Interviewer: The target is an ABC transporter substrate-binding protein from Gammaproteobacteria.

Target sequence: MILKLRLAFFCIILASAGTSKASPDQVVKSFHQALLEAMQIGSLEGRKKIIRNAVTKHFHTDTIARISLGRNWRTLEPKEQASYITLMQELIVSTYVSRFDTFNNQKFSVLTQAAITSNRTRVKSLLNTESETVNLDYQLINHKENWLIYDIVANGVSDLSLKRSNYASLFTKGGLEAVKTDIRNTIIKNQDP

Starting minibinder: MTRRERARAEIRELIPEYRGVGIAAFIRAVMDFLFASFSDDDEDEDEFDDLIDEAIDEFEKYR

A model of the two together, with the target as the first chain:
């Protein structure tokens, strides 16, 4: 007679409190953490991977792309719009990879947030380096319960406003391809070892 | 007065403040104003974009 011993295996599962979606300041803090982590990585491709993941998660690249072209956006075919959004994402990734390539005691601090509307919020922050303090202010939009960055204002200078101004001139001169060529050249320059 | 007409009037009043400052700062001021006034639906996006482009066209006449 074989005696079967049944061990009742009980797992005490600690139910964690349900987490709410990230607030605007939590999105900015998560992006800042990704920049700090990327600066620890010695390889360009490793930094790009971390920053691309953060941009994909936290930026509303569709809105950035649309506003960067203004009324010219509506002249594009859907495939042209999609390819431009992809290129805009790579521009943003390459920009932050270039700006945050080496850790030199940089510190990010979120200061305040203020609702503009129920769906738009501003988050004010600081970047402290060994040589300067930079105001980094984020404009976020709520899209389907996700707060997403659509502009970053560094010391009062809006990245999106600069893109809109520059790309309007380029589009007038040479259409979408002139804008895309400028973006590709900027990406190459940002990644030039 | 419609929302669009009010927005145009408000944006036009910004132009003198930014004439010596530069178009990128003007565009930021216009976007800040419009984001407070407009939602993210498709109709508002077209109106938002048109109002920015109109503002740029007006600003460039007087820069």
């Amino acid at each position: 007679m074989i005696l079967k011993l049944r061990l009742a295996f009980f797992c005490i599962i600690l139910a964690s409190a349900g987490t709410s979606k990230a607030s605007p300041d939590q999105v900015v803090k998560s992006f800042h953490q990704a920049l700090l982590e990327a600066m620890q990585i010695g390889s360009l491709e490793g930094r790009k991977k971390i920053i691309r993941n953060a941009v994909t998660k936290h930026f509303h690249t569709d809105t950035i792309a649309r506003i960067s072209l203004g009324r010219n956006w509506r002249t594009l075919e859907p495939k042209e719009q999609a390819s431009y959004i992809t290129l805009m994402q790579e521009l943003i990734v390459s920009t932050y990879v270039s700006r945050f390539d080496t850790f030199n005691n940089q510190k990010f601090s979120v200061l305040t947030q203020a609702a503009i509307t129920s769906n738009r919020t501003r988050v004010k922050s600081l970047l402290n380096t060994e040589s300067e303090t930079v105001n980094l202010d984020y404009q976020l939009i709520n899209h389907k319960e996700n707060w997403l960055i659509y502009d970053i204002v560094a010391n009062g200078v809006s990245d999106l406003s600069l893109k809109r101004s520059n790309y309007a001139s380029l589009f007038t001169k040479g259409g979408l391809e002139a804008v895309k060529t400028d973006i590709r050249n900027t990406i190459i320059k940002n990644q030039d070892p | 007065m419609t929302r669009r007409e009010r927005a145009r009037a408000e944006i036009r009043e910004l132009i003198p403040e930014y004439r010596g400052v530069g178009i990128a700062a003007f565009i930021r001021a216009v976007m800040d104003f419009l984001f407070a006034s407009f939602s993210d639906d498709d109709e508002d996006e077209d109106e938002f974009d048109d109002l920015i482009d109109e503002a740029i066209d007006e600003f460039e006449k007087y820069r």

Designer: All structures and outcomes here are computed, so stronger and weaker describe predictions rather than measured affinities.

Interviewer: What happens when the binder takes F35Y and D53T together?

Designer: The modelled interaction gets much weaker. Originally, F35 in the binder's second helix lies against the target's I67, R120 and Y150, while D53 in the third helix forms salt bridges with the target's R71 and R164. The mutant cannot be placed reliably. The added hydroxyl or the lost charge could be responsible, and the starting design remains the current lead.

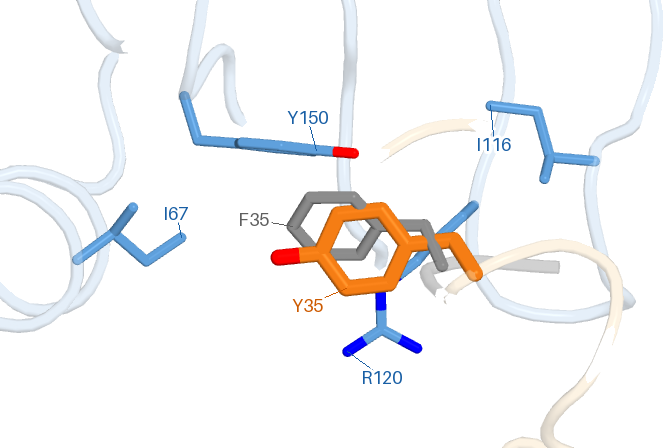
F35Y is shown with target residues I67, I116, R120 and Y150, with the old side chain gray, the new one orange and the target's residues blue. Throughout, dashed lines are the polar contacts of just the one model drawn; the text goes by what most predictions agree on, which may be fewer bonds.

Interviewer: What about D32L?

Designer: It weakens the modelled interaction. D32, in the second helix, pairs with the target's R122. Leucine cannot form that salt bridge, which may explain the loss, though the mutant has no dependable pose to inspect.

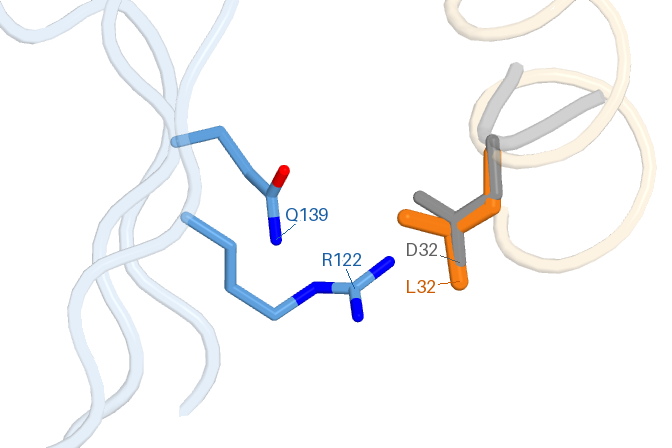
D32L is shown with the target's R122 and Q139.

Interviewer: How do I23S and M31H fare together?

Designer: The modelled interaction is far weaker. In the second helix, I23 only grazes the target's S165, while M31 rests on its L160 and S161. Both swaps make a hydrophobic position more polar, but the mutant's placement is uncertain and I cannot separate their effects.

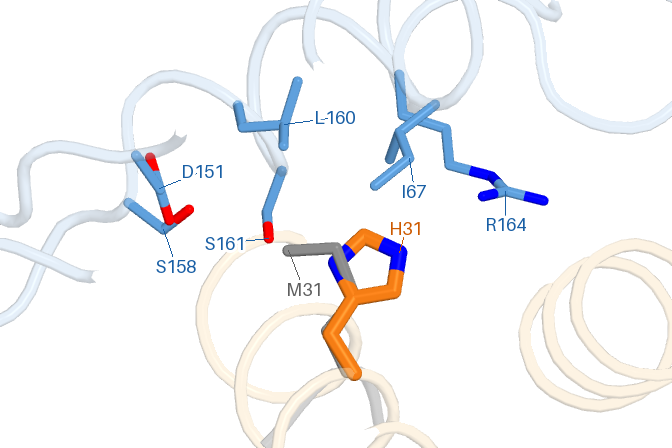
M31H is shown with target residues including I67, L160 and S161.

Interviewer: And D40Q with E45M?

Designer: That pair gives a weaker modelled interaction, again without a trustworthy pose. The binder's loop residue D40 originally sits against the target's I141, and E45 in the third helix makes a salt bridge with the target's R66. Removing negative charge near an arginine-rich surface plausibly hurts, but either swap could be the cause.

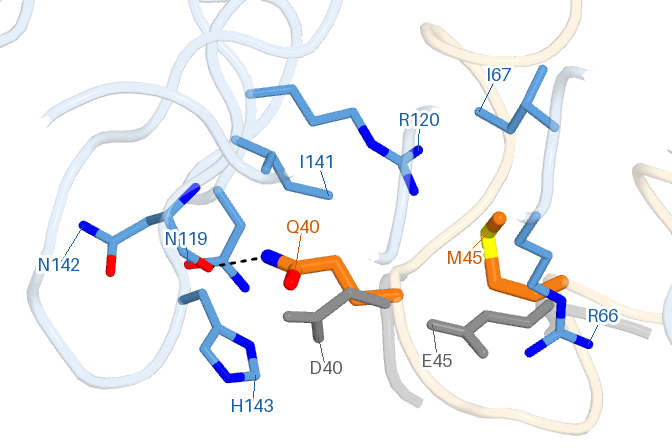
D40Q and E45M are shown with target residues including R66, R120 and I141.

Interviewer: What does I52V do?

Designer: The modelled interaction gets stronger. I52, in the third helix, has no consistent contact with the target, whereas valine settles against the target's R164. The shorter side chain may let the surfaces fit together better. This mutant becomes the current lead.

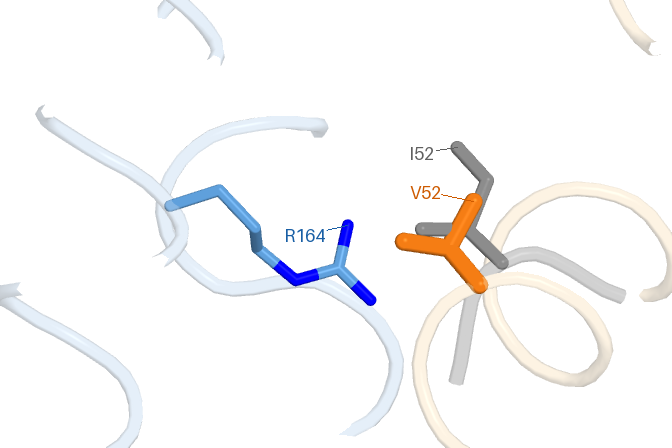
I52V is shown with the target's R164.

Interviewer: And V52A at the same position?

Designer: Now the modelled interaction weakens. Alanine hardly reaches the target's R164, and the binder's I27 loses its packing on that arginine too. Of the three residues tried here, valine seems the best-fitting size, so it stays.

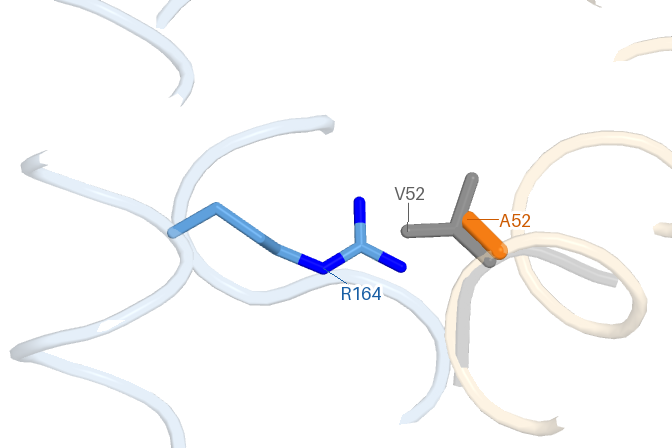
V52A is shown with the target's R164.

Interviewer: How does I23L turn out?

Designer: It strengthens the modelled interaction. Where isoleucine only brushes the target's S165, leucine packs against it. Leucine branches farther from the backbone and generally suits helices well, either of which could help. The current lead now carries I52V and I23L.

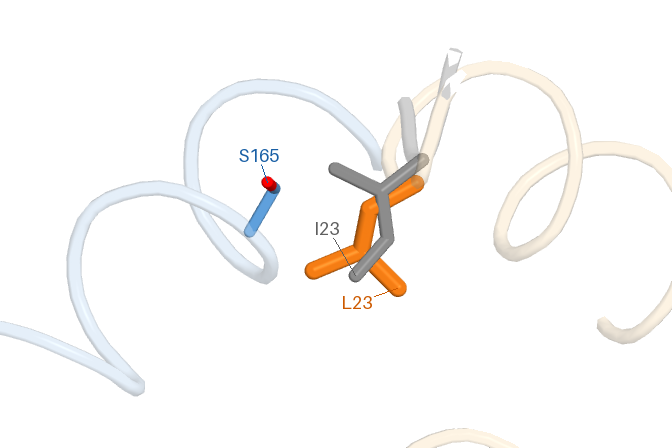
I23L is shown with the target's S165.

Interviewer: What comes of V21E?

Designer: The modelled interaction is essentially unchanged. Neither valine nor glutamate at this first-helix position makes steady contact with the target, so the new charge apparently has no partner there. The current lead keeps valine.

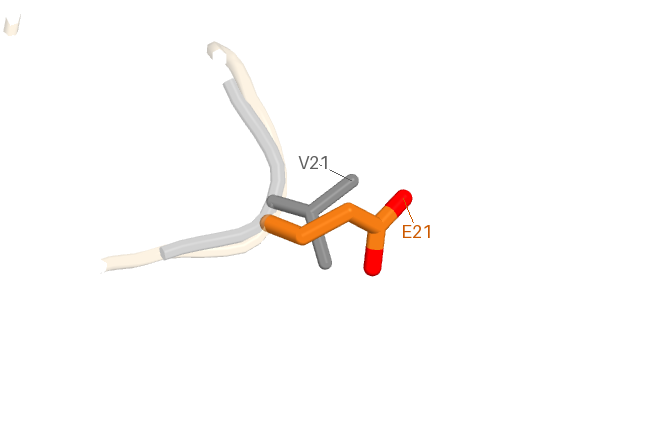
V21E is shown, with no target residue close enough to draw.

Interviewer: Suppose I27V comes with F35A.

Designer: The modelled interaction becomes much weaker. In the second helix, V27 retains isoleucine's contacts with the target's S161 and R164 but loses S165. A35 gives up the ring's packing on the target's I67, R120 and Y150, merely skimming I116, T117 and R120. The binder's E45 also loses a backbone hydrogen bond to the target's R66. Both swaps remove hydrophobic bulk, and their shares of the loss are unknown.

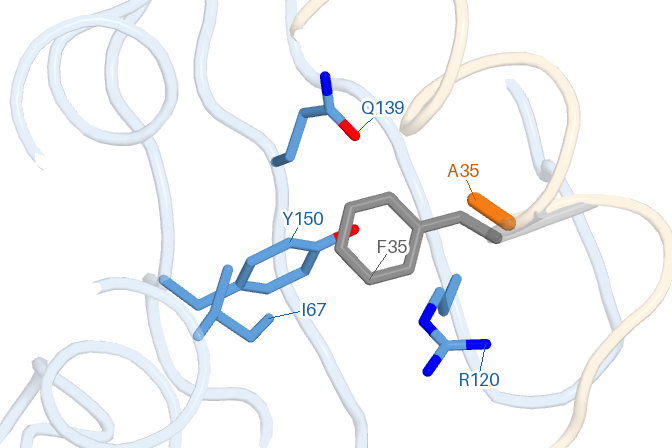
F35A is shown with the target's I67, R120, Q139 and Y150.

Interviewer: What about D40V alone?

Designer: The modelled interaction weakens sharply. Valine keeps the contact with the target's I141 and adds packing on R120, so the local contacts don't explain it. Elsewhere, the binder's E45 loses its backbone hydrogen bond to the target's R66, and the binder's D49 stops packing there. Aspartate may help shape the loop that positions the third helix.

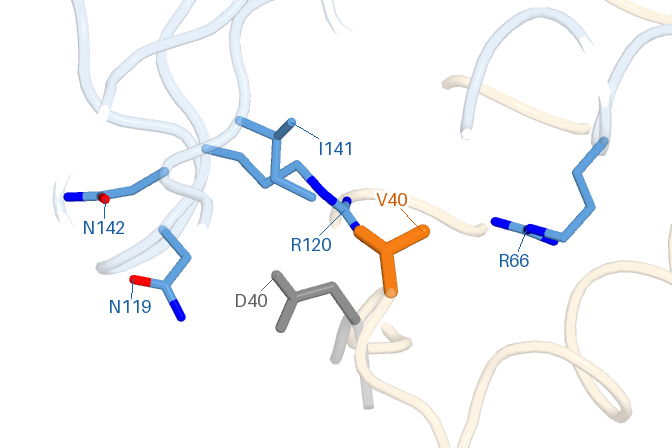
D40V is shown with target residues including R66, R120 and I141.

Interviewer: How does I27Q with F35E compare?

Designer: It is far weaker in the modelled interaction. Q27 hydrogen-bonds to the target's S165 but stops packing on R164. E35 hydrogen-bonds to the target's Q139 and Y150 but leaves I67. The binder's R28 trades its hydrogen bonds with the target's G156 and S161 for a salt bridge with D151, and the binder's L23 loses its packing. The new polar contacts apparently fail to compensate, though neither swap is isolated.

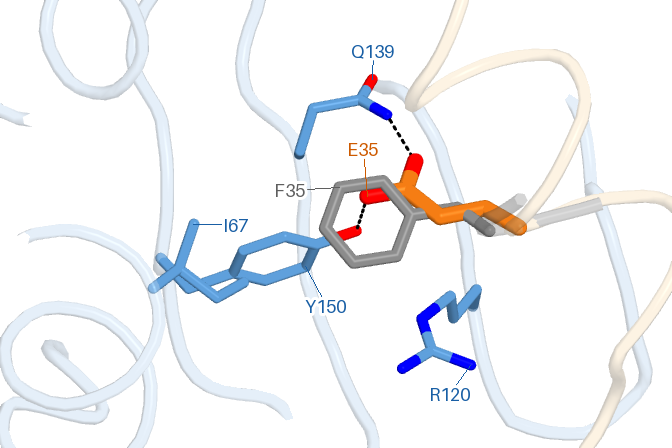
F35E is shown with the target's I67, R120, Q139 and Y150.

Interviewer: What is the effect of I56L?

Designer: A weaker modelled interaction. I56, in the third helix, packs on the target's R164, while leucine makes only glancing contact with R164 and A168. The two side chains are the same size, so shape probably matters here.

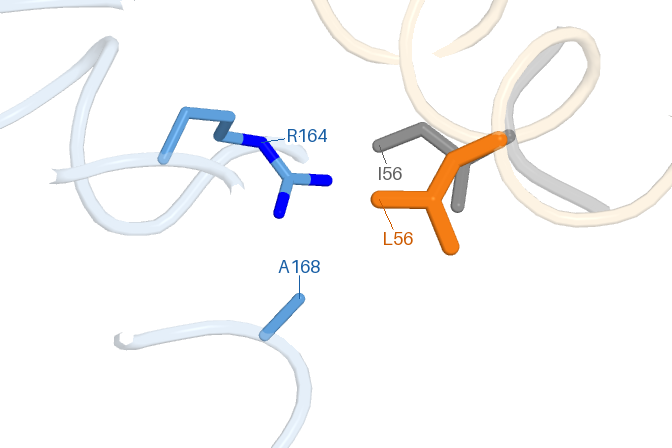
I56L is shown with the target's R164 and A168.

Interviewer: And F35K?

Designer: The modelled interaction gets much weaker. Lysine still lies along the target's R120 and Y150 but misses I67. The binder's M31 also comes away from the target's L160, and E45 loses its backbone hydrogen bond to the target's R66. This swap isolates position 35, suggesting that a flexible, positive side chain beside an arginine is a poor substitute for the nonpolar ring.

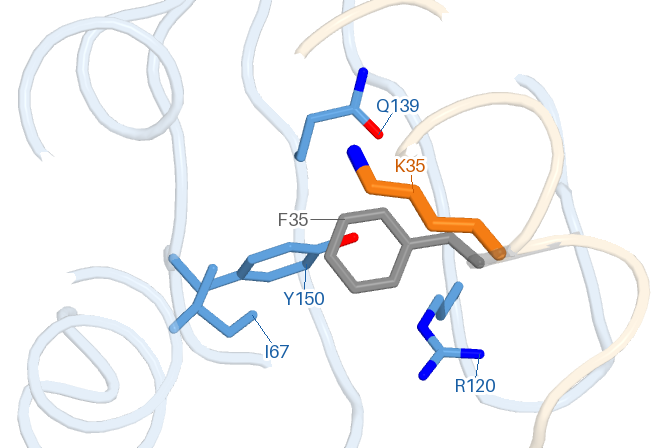
F35K is shown with the target's I67, R120, Q139 and Y150.

Interviewer: Where does R28T leave things?

Designer: With a weaker modelled interaction. R28 reaches from the second helix to pack on the target's V153 and S158 and hydrogen-bond to the backbone of G156. Threonine hydrogen-bonds to the target's S158 and S161 but reaches neither V153 nor G156, and the binder's I27 loses its packing on the target's R164. Arginine's length seems useful.

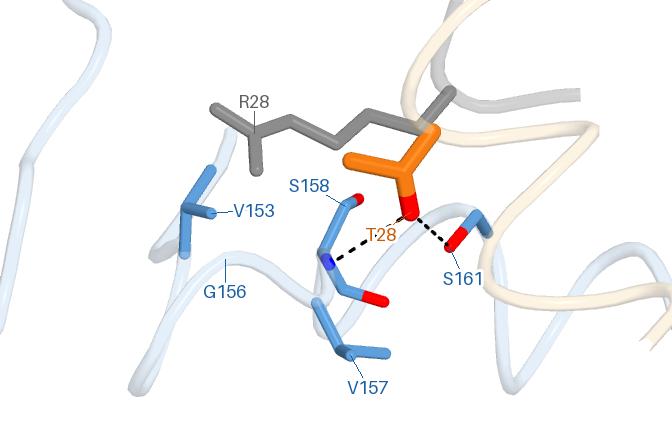
R28T is shown with target residues including V153, G156, S158 and S161.

Interviewer: What happens with F35S and D46R?

Designer: The modelled interaction weakens. S35 makes a backbone hydrogen bond to the target's R120 but loses the ring's packing. In the third helix, R46 still lies against the target's R74, but aspartate's salt bridge and backbone hydrogen bond are gone, and like charges now meet. Either swap could account for the decline.

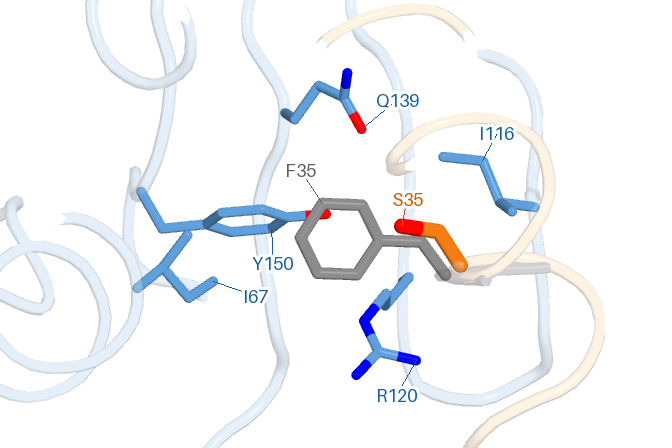
F35S is shown with target residues including I67, R120 and Y150.

Interviewer: How about S39V?

Designer: The modelled interaction stays about level. Serine and valine at this loop position both just brush the target's R120, so the side chain seems to contribute little. The current lead keeps serine.

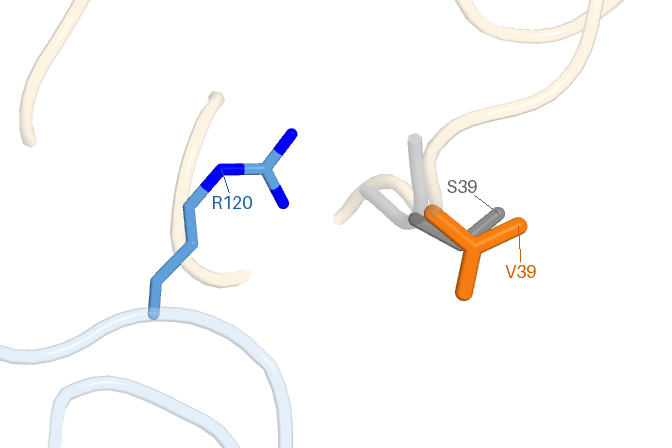
S39V is shown with the target's R120.

Interviewer: And F38Y together with E60R?

Designer: The modelled interaction grows stronger. In the current lead's loop, F38 scarcely meets the target's R120, whereas Y38 makes a backbone hydrogen bond to it, so the contact doesn't directly involve the new hydroxyl. In the third helix, E60 has no steady target contact, and R60 lightly touches the target's A168 and S169. Neither swap can take the credit alone, and both are kept.

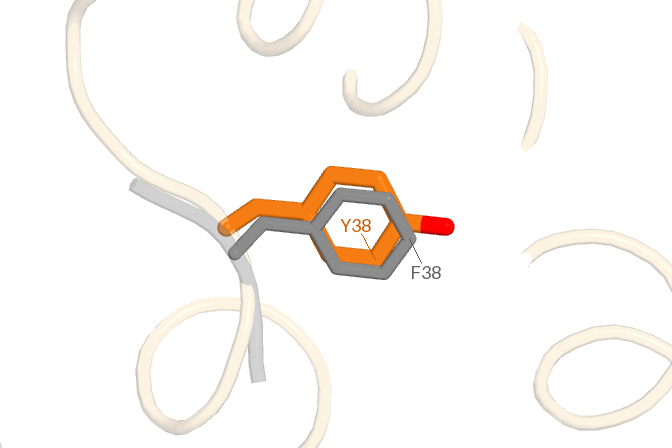
F38Y is shown, with no target residue close enough to draw.

Interviewer: Which design is best overall?

Designer: The one carrying I23L, F38Y, I52V and E60R. Its modelled interaction is much stronger than the starting design's, and its interface is confidently predicted.

Final sequence: MTRRERARAEIRELIPEYRGVGLAAFIRAVMDFLFASYSDDDEDEDEFDDLVDEAIDEFRKYR

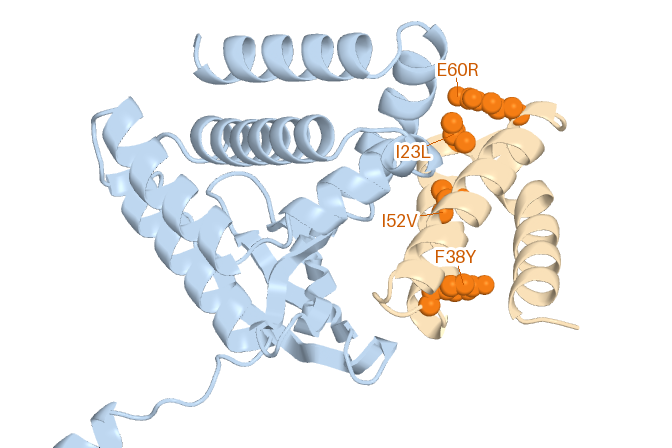
The final complex is shown with the target pale blue, the binder pale orange and the side chains that differ from the start as orange spheres.

Interviewer: What does this target want from a binder?

Designer: The predictions favor hydrophobic packing alongside acidic side chains. On the binder's second helix, that means phenylalanine at 35 against the target's I67, R120 and Y150, with L23, I27 and M31 along the target helix from L160 to S165. The binder's long R28 reaches the target's V153 and G156, and aspartate is preferred to leucine at 32 and to valine at 40.

On the third helix, the binder's E45, D46, D49, D50 and D53 meet the target's R66, R71, R74 and R164, although none of these acids is tested alone. Isoleucine is favored at binder position 56, and valine at 52, even though V52 is not among the final model's firm contacts. Y38 and R60 are supported only as a pair, while positions 21 and 39 tolerate the swaps tried.

The predictions argue against replacing the ring at 35, shortening 28, trimming 52 to alanine or stripping acids from the arginine-facing surface. They also caution against trading hydrophobic packing for hydrogen bonds, since a mutant can gain new contacts and still have a weaker modelled interaction.